# Shaping a helical minibinder against a Nocardia PE family protein

The target is a PE family protein from Nocardia, and the sequence used here may be a single domain of it. Its binding site is mostly helical, with some loop residues near the N-terminus, and mixes nonpolar side chains with charged and polar ones.

Target sequence: MGIPQIDFGNAEIKALNEAVANGSFSITAEAAHEAKHQYDVMLTEIARVRQQVNRATHVTGFGGFQSAQELQAGFANKATDGVAVVDQLSDAVRQVQIAYLRAGKQFEEADQVNADRLRRLANTTQDNGDAS

The binder has 87 residues and meets this site with its second and third helices.

Starting sequence: DDDDDDDEEFEEYEEEFEDIDDEIEEEFSDDNPALKLLVAPLLAIFNALVQKAEEEGDEELEELAAIAYKIIVKQVKALVKFAKKKN

Predicted starting complex, target first:
Amino acid sequence: MGIPQIDFGNAEIKALNEAVANGSFSITAEAAHEAKHQYDVMLTEIARVRQQVNRATHVTGFGGFQSAQELQAGFANKATDGVAVVDQLSDAVRQVQIAYLRAGKQFEEADQVNADRLRRLANTTQDNGDAS
Amino acid sequence: DDDDDDDEEFEEYEEEFEDIDDEIEEEFSDDNPALKLLVAPLLAIFNALVQKAEEEGDEELEELAAIAYKIIVKQVKALVKFAKKKN
């Protein structure tokens, strides 16, 4: 667990959330729903990238040589770091999506996205092989 | 001629990024705090990813940055057009 957390705009997201909470920033409900849709498209594309990076963590087919197995482990470790970066990126995009929904006063929908976001974070940890 | 595609992608995304920033400022006579609030987190996400890729010299992080850049640019362009056309 040596991968440092990447700051994907935490201060900027906080500033947006504070401006929404203070009433300094708002958008129409229609704009909020359009933004949510665009970010859902973005998250879908990021998920496709995640699949490509995740395939590299499961590289097999190097021969039976010891050095080939060590090279394969090195590639898998580097791809695992890439999956962690992509997951942190997806989480930051969801945080922005939630902020836009709140700015459009779509609070129930924002809460649903946030619950899904937290559920995904928990499932990612458990999907790493903790079945019971 | 044959080797230009990869280099063109890097140069294109830098130029599009600068063009979008310039167009936002030209289209609004004053600094629009709503537009700044919308765009700032996206720019911070991209800059953090690029900076991490440069610090580590990691080709896979560079590929992720290029893909994220294209996605973020598309979303920023859509948000700018939507905000300009409707409030």
């Amino acid at each position: 667990m040596g991968i440092p957390q990447i700051d994907f705009g935490n201060a900027e997201i906080k500033a947006l959330n504070e401006a929404v909470a203070n009433g300094s920033f708002s958008i129409t409900a229609e704009a909020a729903h359009e933004a949510k849709h665009q970010y859902d498209v973005m998250l879908t594309e990021i998920a496709r990238v995640r699949q490509q990076v995740n395939r590299a963590t499961h590289v097999t087919g190097f021969g039976g040589f010891q050095s080939a197995q060590e090279l394969q482990a090195g590639f898998a470790n580097k791809a695992t770091d890439g999956v962690a970066v992509v997951d942190q990126l997806s989480d930051a995009v969801r945080q922005v999506q939630i902020a836009y929904l709140r700015a459009g006063k779509q609070f129930e929908e924002a809460d649903q996205v946030n619950a899904d976001r937290l559920r995904r974070l928990a499932n990612t940890t458990q999907d790493n092989g903790d079945a019971s | 001629d044959d080797d230009d595609d990869d280099d063109e992608e890097f140069e294109e995304y830098e130029e599009e990024f600068e063009d979008i920033d310039d167009e936002i400022e030209e289209e609004f006579s004053d600094d629009n705090p709503a537009l700044k609030l919308l765009v700032a987190p996206l720019l911070a996400i991209f800059n953090a990813l690029v900076q991490k890729a440069e610090e580590e010299g990691d080709e896979e992080l560079e590929e992720l940055a290029a893909i994220a850049y294209k996605i973020i640019v598309k979303q920023v362009k859509a948000l700018v057009k939507f905000a300009k056309k409707k409030n």

All structures here are computed, and each effect on binding is a prediction drawn from them, not a measurement. Each trial makes one or more swaps in the template, meaning the best design so far. Target residues are always labelled as such, and all others belong to the binder.

## The facing sides of helices 2 and 3

Trial 1 makes L42F/A48R/L49I/F82W, a predicted loss. In the template, L42 of helix 2 rests against target Y39, A48 and L49 meet target F8, and F82 of helix 3 covers target A31 and E34. The variant cannot be placed reliably on the target. Three swaps add bulk, so crowding is plausible, but none can be singled out.

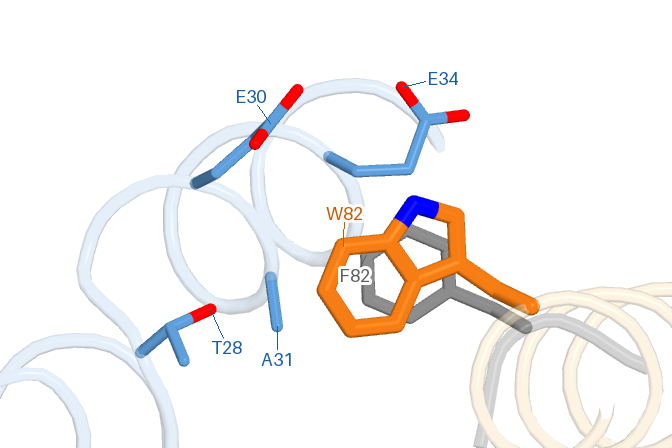
F82W near target A31 and E34, with the variant laid onto the template's pose; the old side chain is gray, the new one orange and target residues blue. Each close-up shows one of several predicted models, with close polar atoms joined by dashes; the text counts only contacts that most of the models share.

In trial 2, with L64N alone, predicted affinity falls. L64, on helix 3, lies against target V49, and with asparagine there the binding arrangement becomes uncertain. The two side chains are similar in size, so the likely problem is chemistry: an amide gives up water on burial, and a valine side chain offers no hydrogen bonds in return.

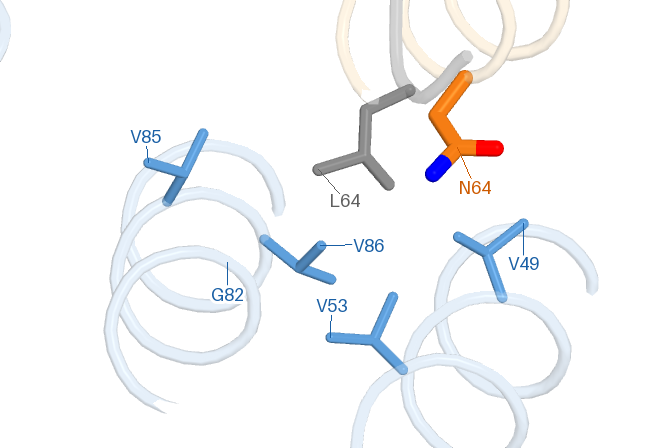
L64N near target V49, V53 and V85, with the variant overlaid on the template's pose.

Trial 3, A68M, brings a predicted gain. The alanine, a turn further along helix 3, has no consistent partner, whereas methionine reaches target M42. A flexible nonpolar chain probably fills space that a methyl group leaves empty, outweighing a loosened contact between L79 and target Y100. M68 joins the template.

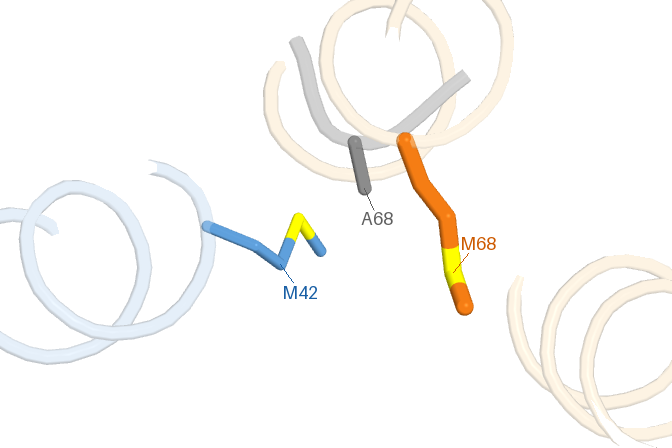
A68M beside target M42, with the old binder laid onto the new pose.

## The connecting loop and the patch around target Y100

Trial 4 pairs D58L/L79I, and predicted affinity rises sharply. D58, in the loop between the two helices, makes no lasting contact, but L58 lies against target K78, plausibly using the hydrocarbon stretch of the lysine. I79 settles onto target Y100, which L79 only grazes. Elsewhere, E60 picks up target V53, L64 target L89, and I71 target V41, suggesting that helix 3 seats more closely. This trial cannot divide the credit, and both swaps carry forward.

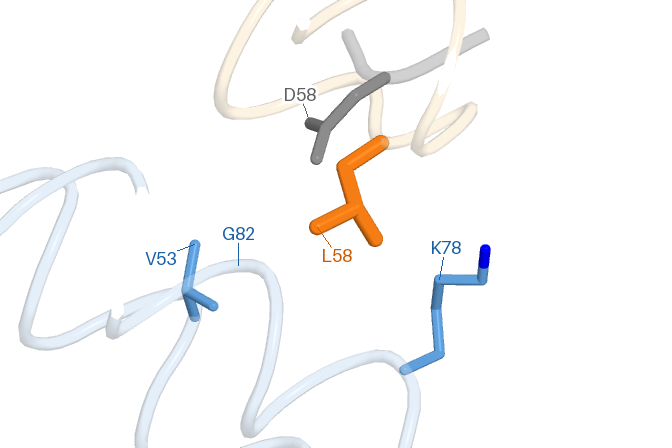
D58L among target V53, K78 and G82.

The variant in trial 5, L37I/L38I, is expected to be a weaker binder. I38 preserves the contacts with target F25 and Y100, including a backbone hydrogen bond to the latter, but I37 only brushes target A15, L16 and A19, where L37 sits snugly. A34 also leaves target F25, and E63 loses its salt bridge to target R48, although P41 gains target L16. Isoleucine branches closer to the backbone than leucine, which may alter the fit of helix 2.

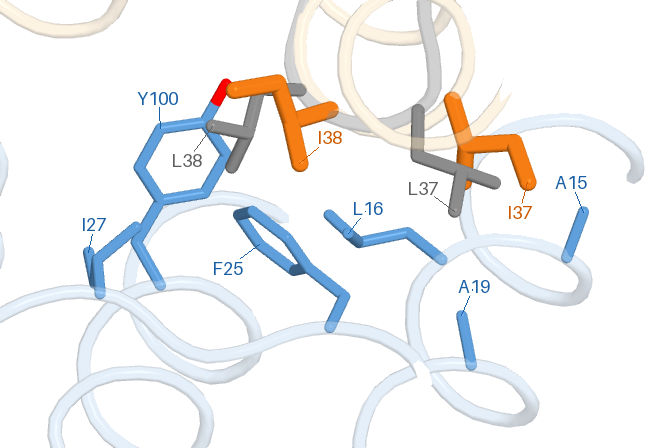
L37I and L38I with target A15, L16, A19, F25 and Y100.

## Along the helices and their rims

Trial 6 combines P41Y/L49V/K52T/K74H, for a large predicted loss. The template sets P41 against target E12 and I13, L49 against target L89, K52 against target I6 and V85, and K74 against target Q38. No dependable complex emerges for the variant. Tyrosine may overfill the proline's space, while valine and threonine may fall short of their partners.

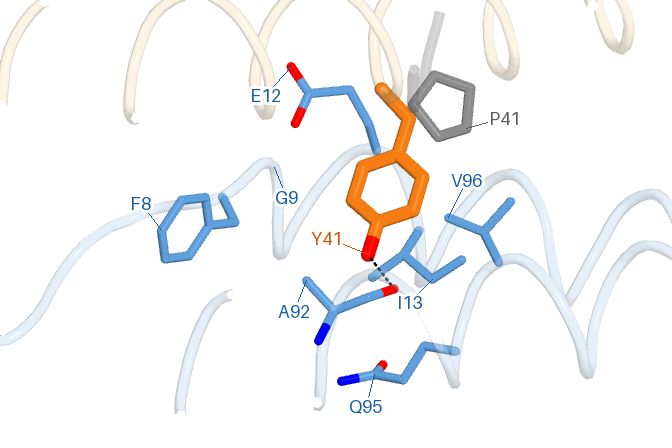
P41Y among target F8, E12, I13 and V96.

With L38V/L64N/I67V/K74Q in trial 7, predicted affinity decreases steeply. L64 by now touches target E45, I46, V49 and L89. L38 meets target F25 and Y100, I67 target E45, and K74 target Q38. The variant's position is too uncertain to read new contacts. L64N, already unfavorable alone, is a reasonable suspect, though shortening two other nonpolar side chains could add to the cost.

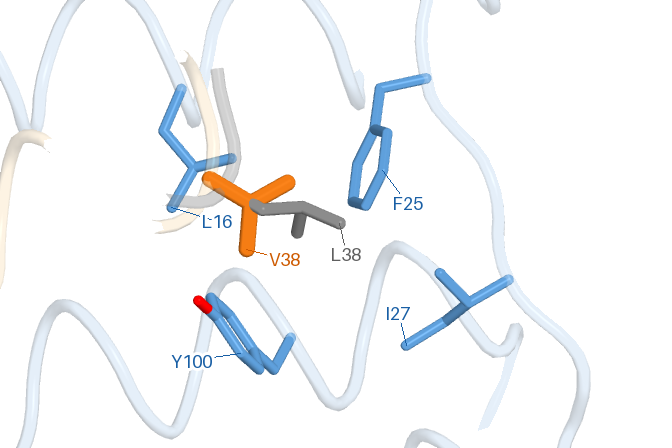
L38V with target L16, F25, I27 and Y100.

Trial 8 makes the single swap A78W, and predicted affinity decreases. A78, late in helix 3, has no regular contact with the target. Tryptophan reaches target E34, but K74 comes away from target Q38. In these surroundings, the large ring may disturb as much as it adds, or more.

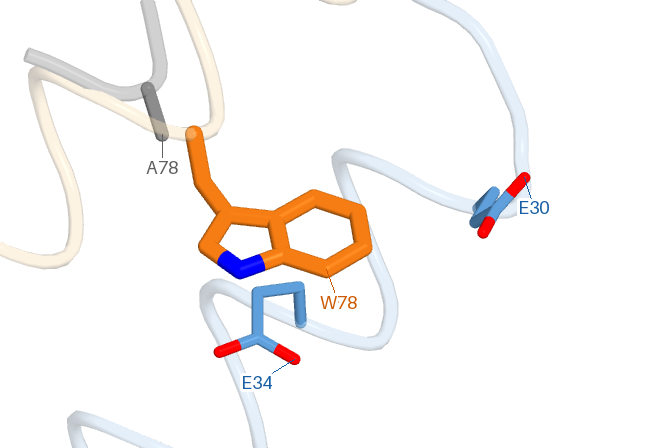
A78W beside target E30 and E34.

Trial 9, A40N/L42Y/A48W/I67Y, is expected to give a much weaker binder. The original residues touch target E12, Y39, F8 and E45, respectively, and the variant finds no convincing placement. Every swap enlarges a side chain that is already in contact, so together they may hold the two proteins apart.

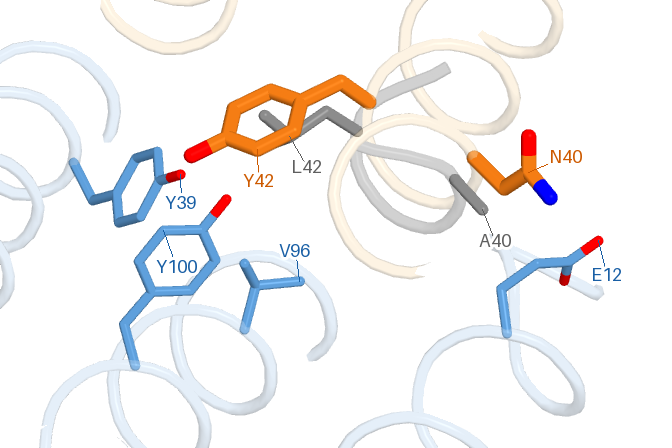
L42Y and A40N near target E12, Y39, V96 and Y100, with the variant superimposed on the template's pose.

In trial 10, A40R/E60N produces a large predicted loss. Both positions keep their partners, R40 against target E12 and N60 against target V53, and P41 gains target L16. The arginine forms no salt bridge with its acidic neighbor, while the one between E63 and target R48 disappears. That may contribute, but the contacts do not explain so large a drop.

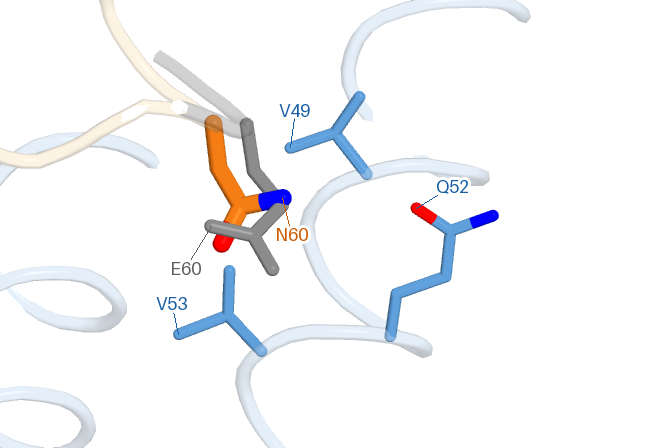
E60N with target V49, Q52 and V53.

## The loop and the length of helix 3

Trial 11 tests L58A, and predicted affinity falls. Alanine no longer reaches target K78, and L64 parts from target L89, undoing contacts that appear in trial 4. This single swap shows that L58 matters to the prediction in its own right, perhaps by steadying the start of helix 3.

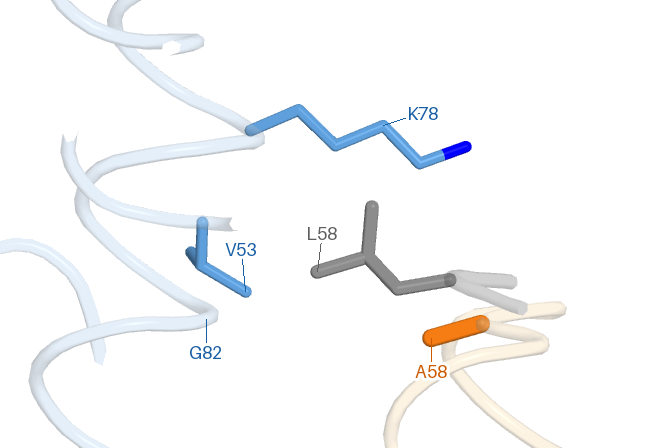
L58A near target V53, K78 and G82.

Trial 12 makes I71L/A78W, a predicted gain. L71 keeps target V41 and M42 but releases target Q38. Unlike alanine, W78 spreads over target A31, E34 and A35 and hydrogen bonds to that glutamate. Q75 gains a hydrogen bond to target Y39 while leaving target A35, and M68 leaves target L89.

Only I71L separates this variant from that of trial 8, so leucine seems to let helix 3 settle in a way that accommodates the ring. Its value without the tryptophan is untested. Both swaps enter the template.

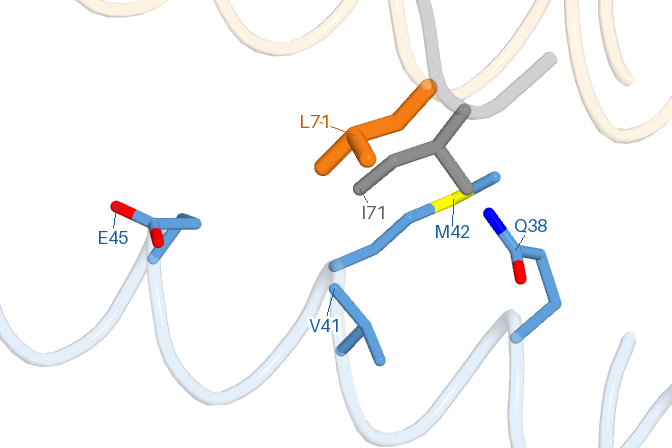
I71L with target Q38, V41, M42 and E45.

With L58Y/I67F in trial 13, predicted affinity falls sharply. Y58 retains target K78 and adds target G82, hydrogen bonding to its backbone, while F67 retains target E45 and adds target V41. However, M68 loses target I46 and I72 loses target M42. The rings may win local contacts at the expense of central nonpolar packing, though either swap could be responsible.

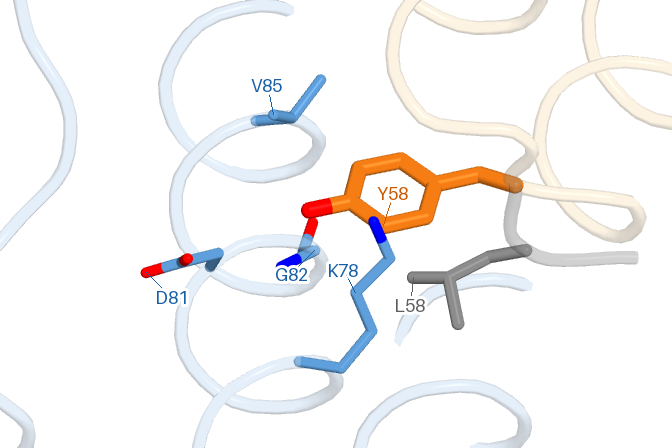
L58Y among target K78, D81, G82 and V85.

## The ends and edges of the interface

Trial 14 introduces K52Q/E56L/F82M/K86Q, and predicted affinity increases. Q52 keeps the lysine's contacts with target I6 and V85. At the end of helix 2, E56 sits close to the like charge of target D81; L56 rests against that residue instead, giving up a backbone hydrogen bond to target K78.

On helix 3, M82 holds target I27 but drops target A31, Q86 hydrogen bonds to the backbone of target S26, which K86 only skims, and Q75 gains target M42. Relief of repulsion and the new hydrogen bond are both plausible contributors, but neither is isolated. All four swaps carry forward.

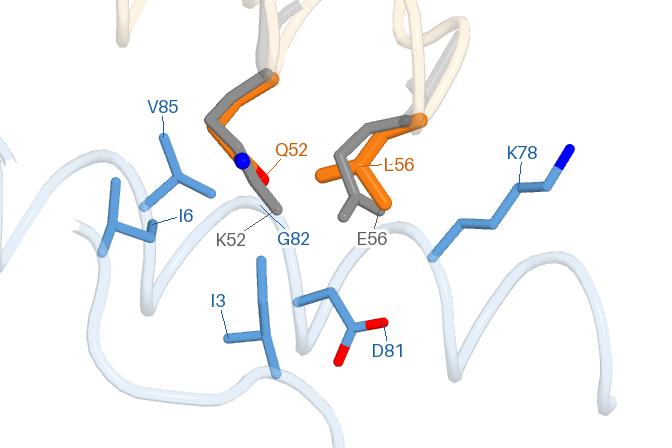
E56L and K52Q with target I6, K78, D81 and V85.

Trial 15, L37V, leaves predicted affinity about the same. Leucine presses against target A15 and L16, whereas valine scarcely reaches them or target A19, and L61 slips off target V85. Close packing at position 37 seems dispensable in this template, which cautions against blaming trial 5 on that contact alone. The template keeps L37.

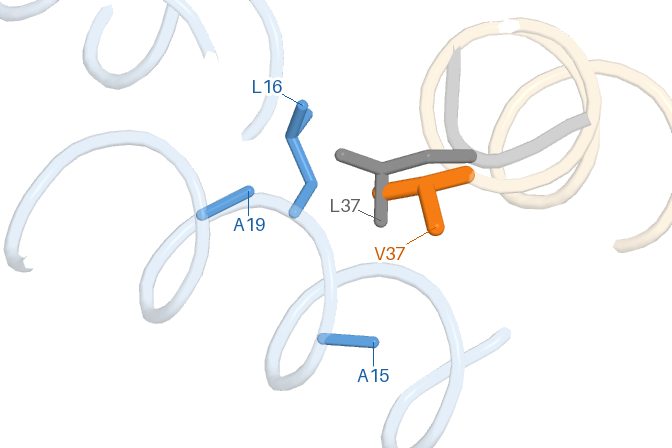
L37V beside target A15, L16 and A19.

In trial 16, A40S is predicted to be roughly neutral. Serine lies against target E12 just as alanine does. It is probably small enough to fit, but its hydroxyl finds no hydrogen bond with the target. A40 stays.

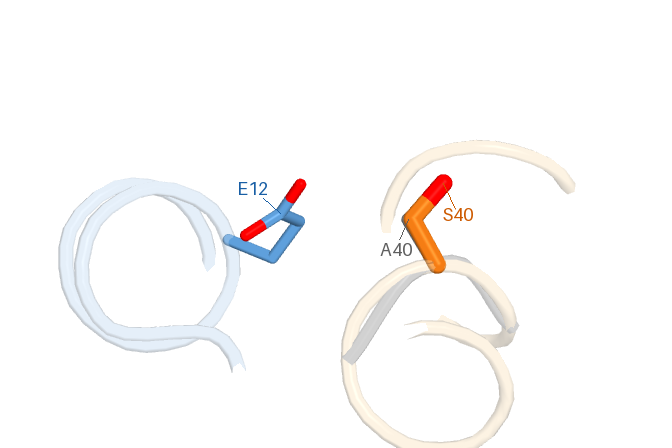
A40S next to target E12.

Trial 17 joins L37V/E60P, with essentially no change in predicted affinity. V37 again makes only glancing contact, and L61 again loses target V85. P60 keeps the glutamate's contact with target V53 and adds target Q52. Proline is often tolerated in a helix's first turn, which may explain why it passes here at the start of helix 3. Neither swap is kept.

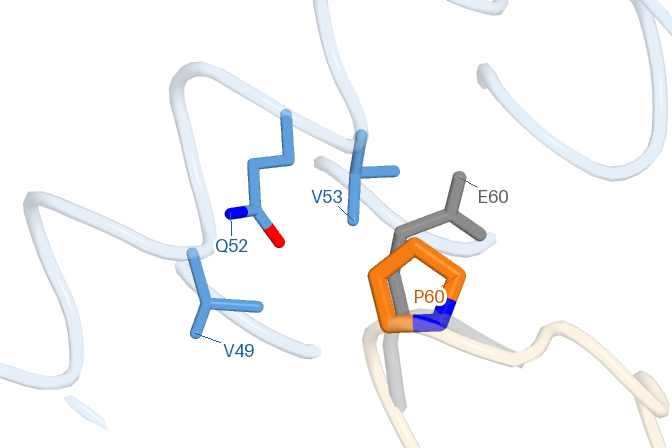
E60P with target V49, Q52 and V53.

## The whole interface

The best design is the template from trial 14, which is expected to be a much stronger binder than the start and has a confidently modelled interface. It carries K52Q/E56L/D58L/A68M/I71L/A78W/L79I/F82M/K86Q.

Final sequence: DDDDDDDEEFEEYEEEFEDIDDEIEEEFSDDNPALKLLVAPLLAIFNALVQQAEELGLEELEELAAIMYKLIVKQVKWIVKMAKKQN

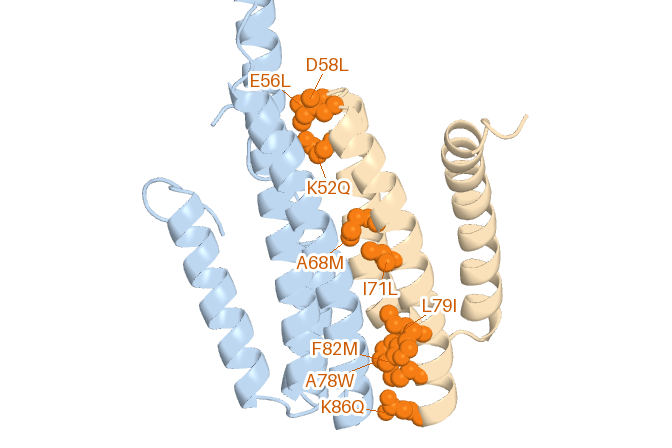
The final complex, with the target pale blue, the binder pale orange and side chains that differ from the start shown as orange spheres.

The predictions favor a continuous nonpolar face across both helices. On helix 3, L64, M68, L71 and I72 cover target V41, M42, I46, V49 and L89, and single swaps support leucine at 64 and methionine at 68. On helix 2, L38, P41, L42, I45 and L49 supply nonpolar packing, with small residues at 40, 44 and 48, although the evidence for their individual roles is thinner. In the loop, leucine is the favored choice at 58, against target K78.

Around that core, the favored design has an uncharged residue at 56, beside target D81, and hydrogen bonds from Q75 to target Y39 and from Q86 to the backbone of target S26. Tryptophan at 78, against target E34, is a predicted gain only alongside leucine at 71. Valine at 37, serine at 40 and proline at 60 appear tolerated.

The predictions argue against putting polar asparagine at 64 or trimming 58 to alanine. They also disfavor combinations that put β-branched residues at 38, or bulky ones at positions already in contact, such as 40, 41, 42, 48 and 67, though those swaps are never tested alone. Added bulk is most promising where a side chain falls short of the target and the central packing can be preserved.